# Designing a minibinder against a truncated hemoglobin

A surface that mixes oily side chains with charged ones poses a chemical problem: a binder must shield the first kind from water without burying the second kind unpaired. Here that surface belongs to a group 1 truncated hemoglobin from Planctomycetota, and the binder is a three-helix protein of 77 residues.

Target sequence: MNDESKELFERLGGTEAIAEIVNEMYRRVLADEELGPFFKDIPMDRVRKMQLQFLASALDGPVEYTGAELSSVHAGRGITSRHFAKFCGHFADAMEDCGASKRDVDDALARLATYKDKITGDSNVDG

Starting binder: GKSLKERLKEVSERANKFVEKVDKEEKSKEFSSKKDKALSILFGMQLPFAKSLLNKDASDEELKDAIEFFSEFLEKA

In silico complex, binder last:
């Protein structure tokens, strides 16, 4: 019997663990030759804070907010799958560096892929 | 003055328009800088969260944080 009430967020160690992962993810983004130059002059404290909130929402259940109403054709089309995939890759690498199990990394990526579908514009196909 | 929710709605609408502009440029094969594409991605990731804050009893701190995020990055757009 699996403990279905314990969400991935809690299994990873809650807010403190996610903050450590976000710090490592940020380090990797700055080192990325394509993304890094964009973020060197950005106040990254605010980006990290908002990314922590975003990841906590995406990894914690219940996911009561949905992107359906908020991921309208207009909003969803602003997030390209390529750049979202780069962020997910850095997130996965950061999780591994922080000791997350392979299963938890895979679970997190699956949740982010589902979340991406709500906000990237894949939902704008066929109306 | 405007309420925090009104301010968040205004800046998030501006961010959404920026996202739409970048999307239109890509569809028409007009130039979009790497910076503009990165900002569009950041806005796109945070717009659903902002809409969630507008639809609940969000704290002033949550609303201010979101307003500051969009305002700061809109200045860079």

All structures and outcomes come from a model's calculations, not from measurement. Each variant makes substitutions in the incumbent, the best design so far, and is compared with it. Residues belong to the binder unless labelled as the target's. The starting binder has no reliable placement on the target, so its contacts are unknown.

## Variant 1

What follows from E to I at position 20 in helix 1, with L to K at 42, G to S at 44 and Q to S at 46 in helix 2?

Prediction: The variant is inferior by the score. With no dependable binding mode, contacts cannot explain why.

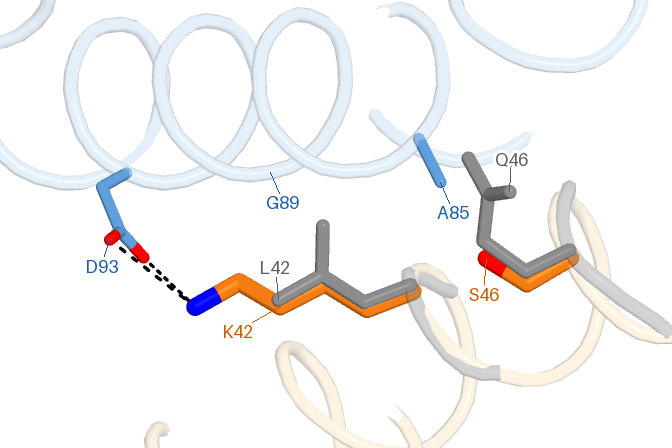
L to K at 42 and Q to S at 46 near target A85, G89 and D93, with the old binder overlaid on the new pose (old side chains gray, new orange, target blue). Only one of the repeated predictions is pictured each time, with dashes for its possible hydrogen bonds; a bond that most other predictions lack is treated as absent in the text.

## Variant 2

How does the binder fare with E to N at position 26, A to I at 38, K to Y at 51 and F to W at 73, spread over all three helices?

Prediction: The calculation disfavors this mostly bulkier set, and placement stays uncertain.

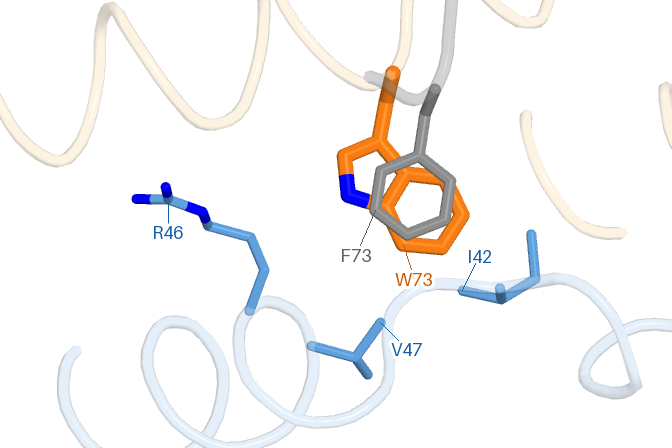
F to W at 73, with target I42, R46 and V47.

## Variant 3

What about K to R at position 27, S to D at 40, I to L at 41 and F to Y at 73?

Prediction: The effect is negative. Apart from the added charge at 40, these substitutions are fairly conservative, and no clear docking emerges.

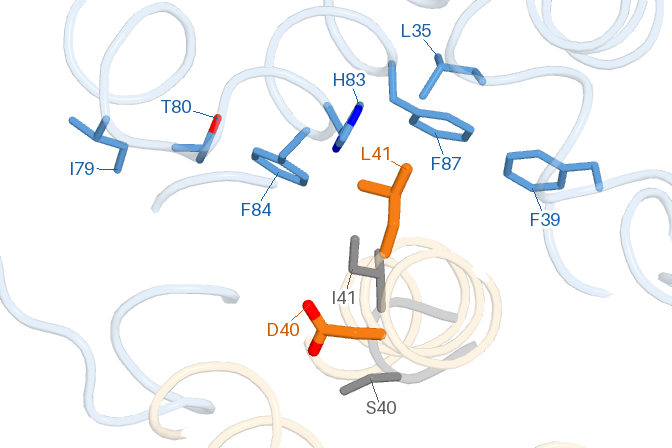
I to L at 41 and S to D at 40, with target residues including F39, T80, H83 and F87.

## Variant 4

Does E to Q at position 61, which removes a negative charge from helix 3, matter?

Prediction: The result is essentially unchanged, and the starting binder remains the incumbent.

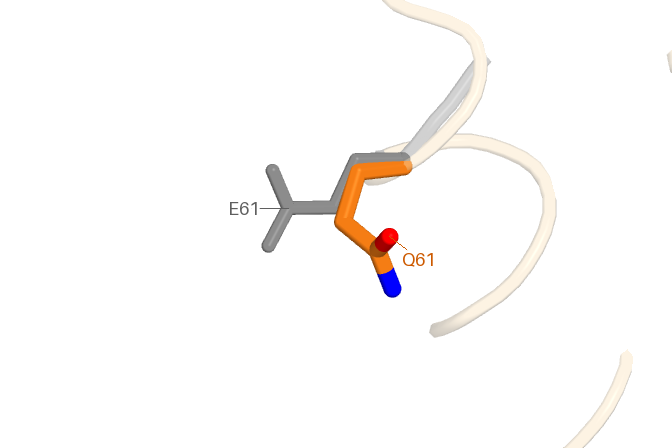
E to Q at 61, with the old binder overlaid on the new pose and no target residue near enough to draw.

## Variant 5

What happens when helix 2 takes K to R at position 34 and Q to R at 46?

Prediction: This more positively charged binder is predicted to bind more weakly, still without a settled position.

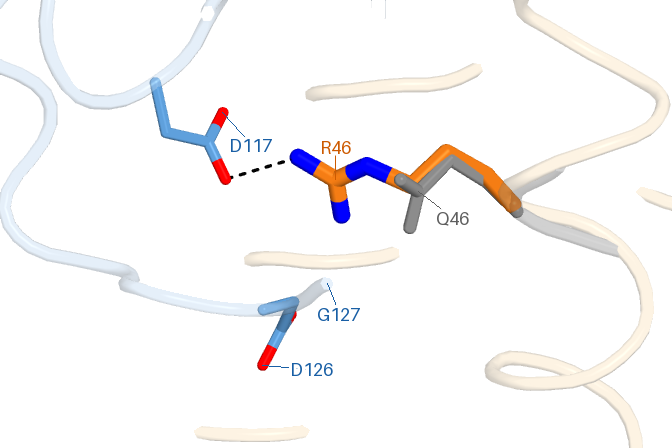
Q to R at 46 near target D117, D126 and G127, with the old binder overlaid on the new pose.

## Variant 6

What does an aromatic ring do in helix 1, through E to F at position 20?

Prediction: The effect is about neutral and the docking unresolved, so the substitution is dropped.

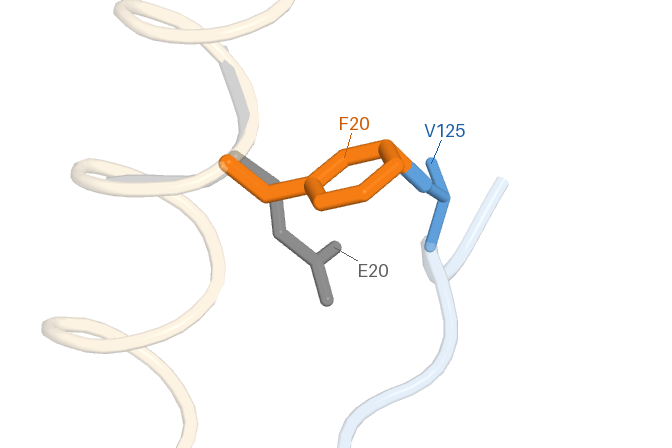
E to F at 20 near target V125, with the old binder overlaid on the new pose.

## Variant 7

D to E at position 23 lengthens an acid in helix 1, and E to K at 26 reverses a charge. What results?

Prediction: The calculation has no real preference. The start stays incumbent, and neither design is reliably placed.

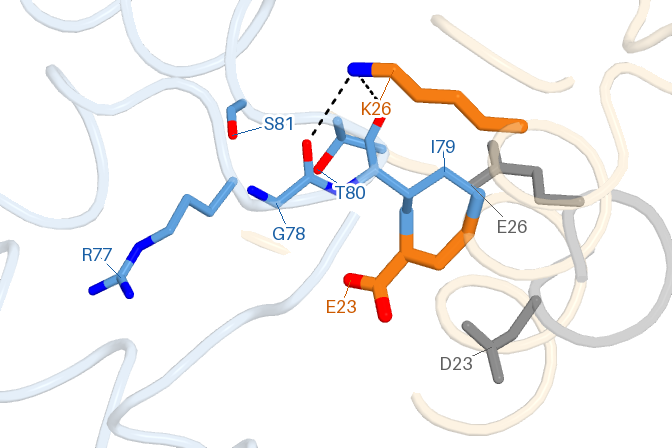
E to K at 26 and D to E at 23, with target R77 through S81.

## Variant 8

How does Q to F at position 46, exchanging an amide for a ring in helix 2, affect the design?

Prediction: The variant is far superior by the score and becomes the incumbent. The binder now has a defined placement, with F46 against target V47, M50, Q51 and F54. A large nonpolar ring probably fills this mostly oily patch in a way that glutamine, serine and arginine cannot.

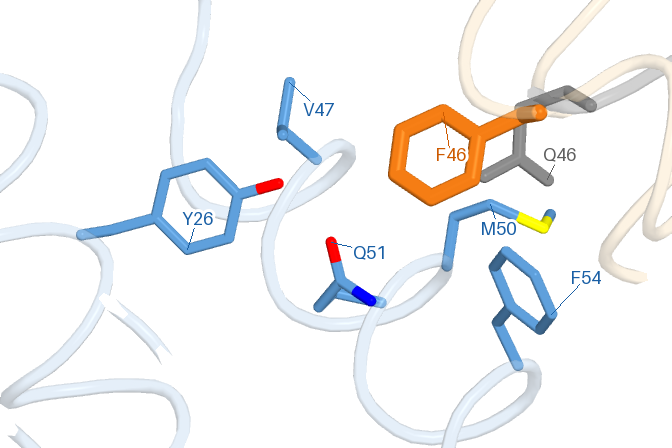
Q to F at 46, with target Y26, V47, M50, Q51 and F54.

## Variant 9

In helix 3, F69 rests on target R46, V47 and M50. What does F to D at position 69 do?

Prediction: The effect is strongly negative, and the defined placement is lost. Aspartate could in principle pair with target R46, but covering the neighboring nonpolar surface appears to matter more.

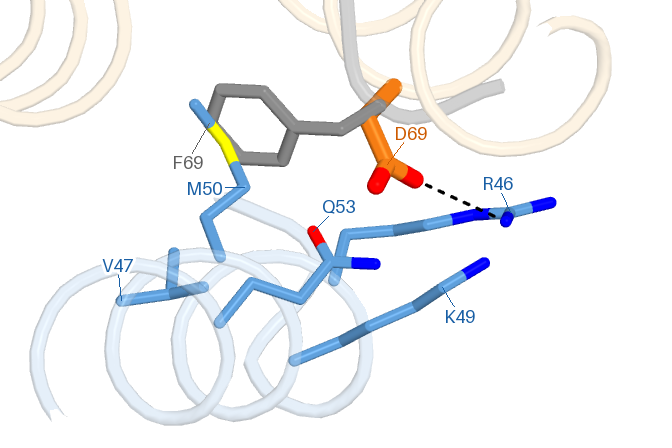
F to D at 69, with target R46, V47, K49, M50 and Q53.

## Variant 10

In helix 2, K34 touches target F38, and A38 touches target F38 and I42. What comes of K to D at position 34 with A to G at 38?

Prediction: The pair is favored and carried forward. D34 still meets target F38, while G38 only grazes target F38 and F39. Elsewhere, P48 gains contact with target L70. Losing a methyl group may let the helix settle closer, or the charge reversal may suit a site rich in basic residues. Neither is tested alone.

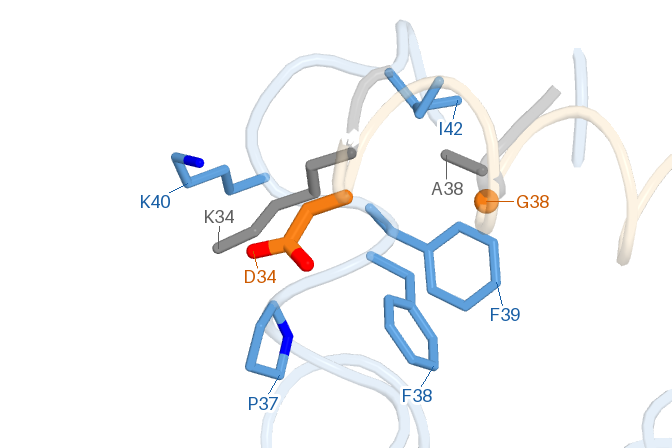
A to G at 38 and K to D at 34, with target P37, F38, F39, K40 and I42.

## Variant 11

F46 lies against target M50, Q51 and F54, and E68 in helix 3 forms a salt bridge with target R46. How do F to H at position 46 and E to L at 68 fare?

Prediction: The variant is predicted to bind much more weakly. H46 keeps the same neighbors, but L68 has no lasting contact. The binder shifts, gaining a contact with target Y115 and losing others with target P43, R46 and R77. A more polar ring in an oily patch and the missing salt bridge may both contribute.

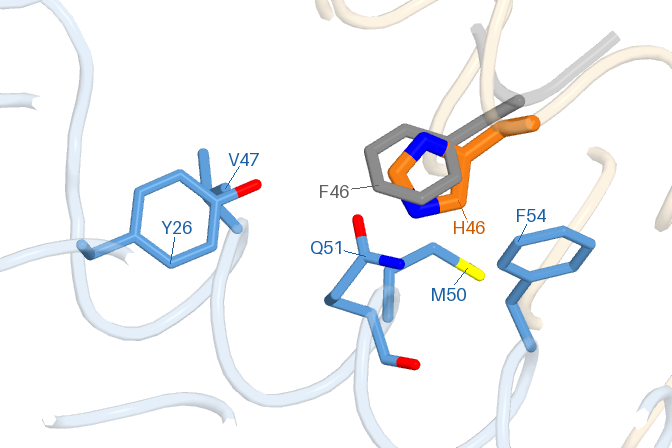
F to H at 46, with target Y26, V47, M50, Q51 and F54.

## Variant 12

N16 brushes target V73 and R77, F43 has no steady partner, F46 meets target M50, Q51 and F54, and F73 covers target I42, P43, R46 and V47. What follows from N to M at position 16, F to T at 43, F to V at 46 and F to L at 73?

Prediction: The calculation heavily disfavors the set and no longer places the binder reliably. Shrinking two interface rings is a plausible cause, though no single substitution can be blamed.

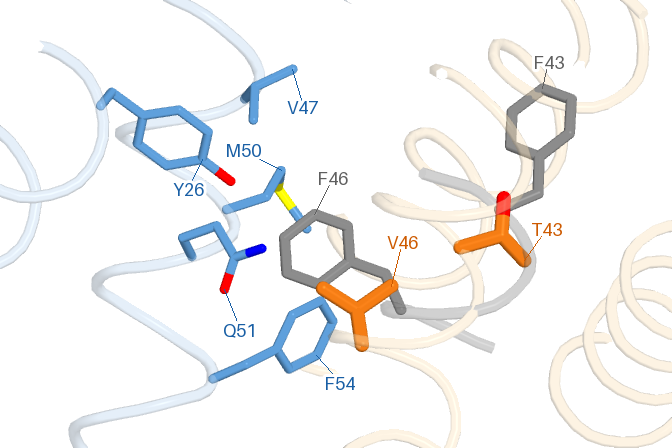
F to V at 46 and F to T at 43, with target Y26, V47, M50, Q51 and F54.

## Variant 13

K37, M45 and L47 touch target F38, F87 and V73, respectively, and F69 touches target R46, V47 and M50. What about K to R at position 37, M to R at 45, L to S at 47 and F to N at 69?

Prediction: This variant is far inferior by the score, with no trustworthy docking. Nonpolar contact residues become polar or charged, which probably makes them costly to bury.

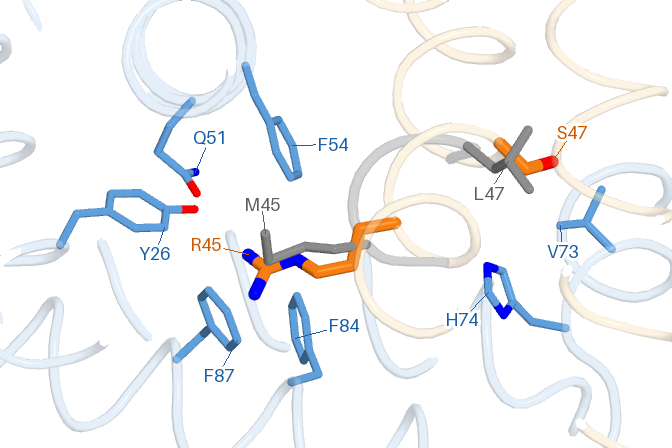
M to R at 45 and L to S at 47, overlaid on the earlier design's pose, with target residues including F54, V73, F84 and F87.

## Variant 14

F43 makes no consistent contact, while E68 pairs with target R46. What is the effect of F to Q at position 43 and E to D at 68?

Prediction: Much weaker binding is expected. Q43 also lacks a partner, the shorter D68 loses the salt bridge, and contacts of F73 with target R46 and of D23 with target R77 disappear. The acid's reach may matter, or F43 may support the binder's own fold.

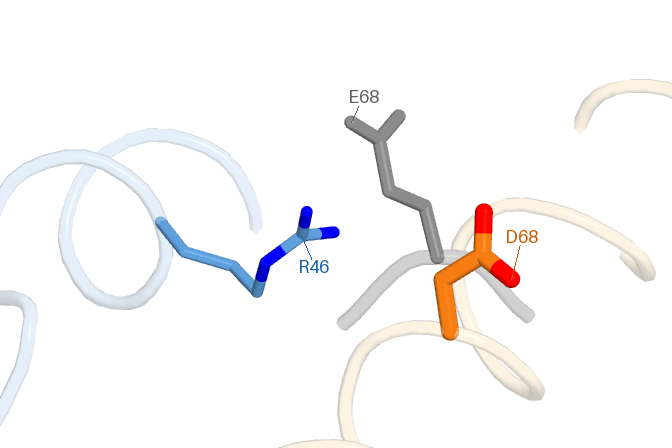
E to D at 68, with target R46.

## Variant 15

G44 in helix 2 makes a backbone hydrogen bond to target H74. What happens with G to Y at position 44?

Prediction: The effect is positive, giving a new incumbent. Y44 lies against target H74, T80, F84 and K116, and its backbone bonds to target K116. As the binder shifts, D23 gains a hydrogen bond to target T80, M45 reaches target F84, and P48 trades target L70 for target Y115. The ring likely covers surface beyond the reach of glycine or serine.

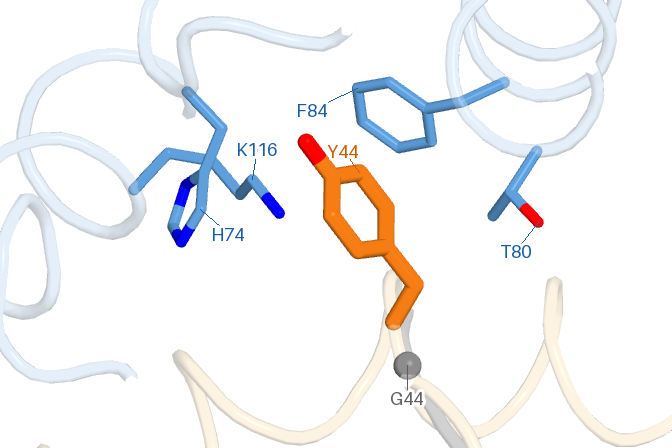
G to Y at 44, with target H74, T80, F84 and K116.

## Variant 16

S40 grazes target T80, M45 meets target F84 and F87, F49 covers target M50, Q53, F54 and S57, and K76 touches target P43. How do S to A at position 40, M to I at 45, F to Y at 49 and K to L at 76 fare?

Prediction: The variant is predicted to bind more tightly and takes over as incumbent. All four positions keep their partners, so their contacts do not explain the gain. Elsewhere, D23 adds a hydrogen bond to the backbone of target I79, and K37 reaches that residue too, while a few contacts lapse, including the D65 hydrogen bond to target Q53. Leucine may suit the nonpolar target P43, but credit belongs to the whole set.

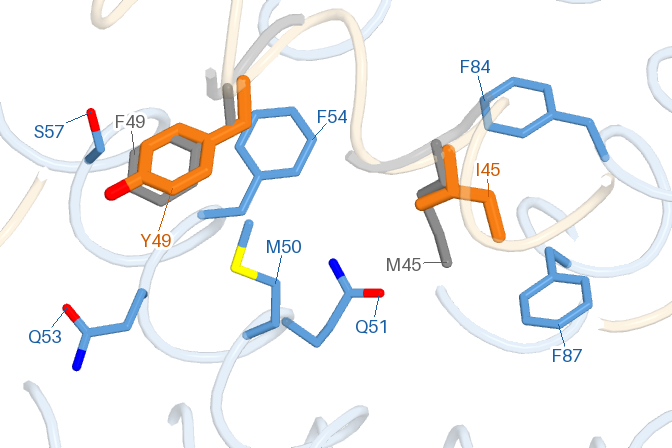
F to Y at 49 and M to I at 45, with target M50, Q51, Q53, F54, S57, F84 and F87.

## Variant 17

D34 touches target P37 and F38, N55 has no regular partner, D65 forms salt bridges with target R46 and K49, and F69 rests on target R46 and M50. What results from D to N at position 34, N to I at 55, D to A at 65 and F to I at 69?

Prediction: The calculation disfavors the combination. N34 keeps its neighbors, I55 finds none, and I69 meets target R46, K49 and M50. A65 merely brushes target Q53, and D23 loses its bond to target I79. Losing the D65 salt bridges may outweigh the new links from E68 to target R46 and from K56 to target S57, although that substitution is not isolated.

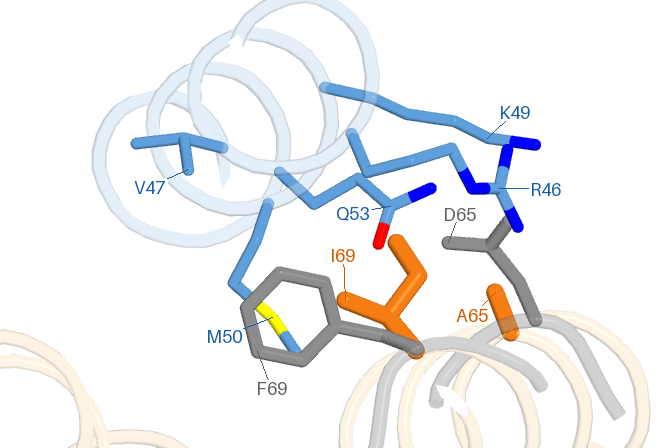
F to I at 69 and D to A at 65, with target R46, V47, K49, M50 and Q53.

## What this target wants from a binder

The best design is variant 16, which also carries the substitutions of variants 8, 10 and 15. It is far superior to the start by the score, and its interface is confidently modelled.

Final binder: GKSLKERLKEVSERANKFVEKVDKEEKSKEFSSDKDKGLAILFYIFLPYAKSLLNKDASDEELKDAIEFFSEFLELA

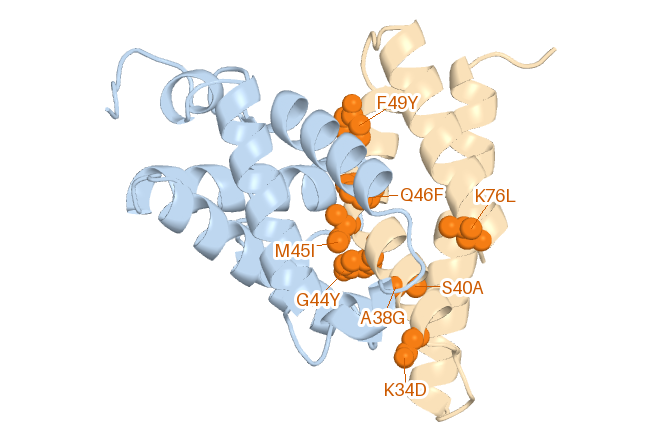
The final complex, with the target pale blue, the binder pale orange and side chains that differ from the start as orange spheres.

The predictions favor a nonpolar center on helix 2. The clearest evidence supports phenylalanine at 46, against target M50 and F54, and tyrosine at 44, against target T80, F84 and K116. I41, I45 and Y49 extend this surface, while F69, F73 and L76 in helix 3 cover the target's stretch from I42 to M50.

At the rim, the predictions favor polar partners: D65 for target R46 and K49, and D23 for target I79 and T80, though neither is tested alone.

They disfavor aspartate at 69. With less certainty, because the substitutions come in groups, they also disfavor smaller or more polar residues at 46, polar replacements at 45 and 47, and removing or shortening acids that pair with target R46.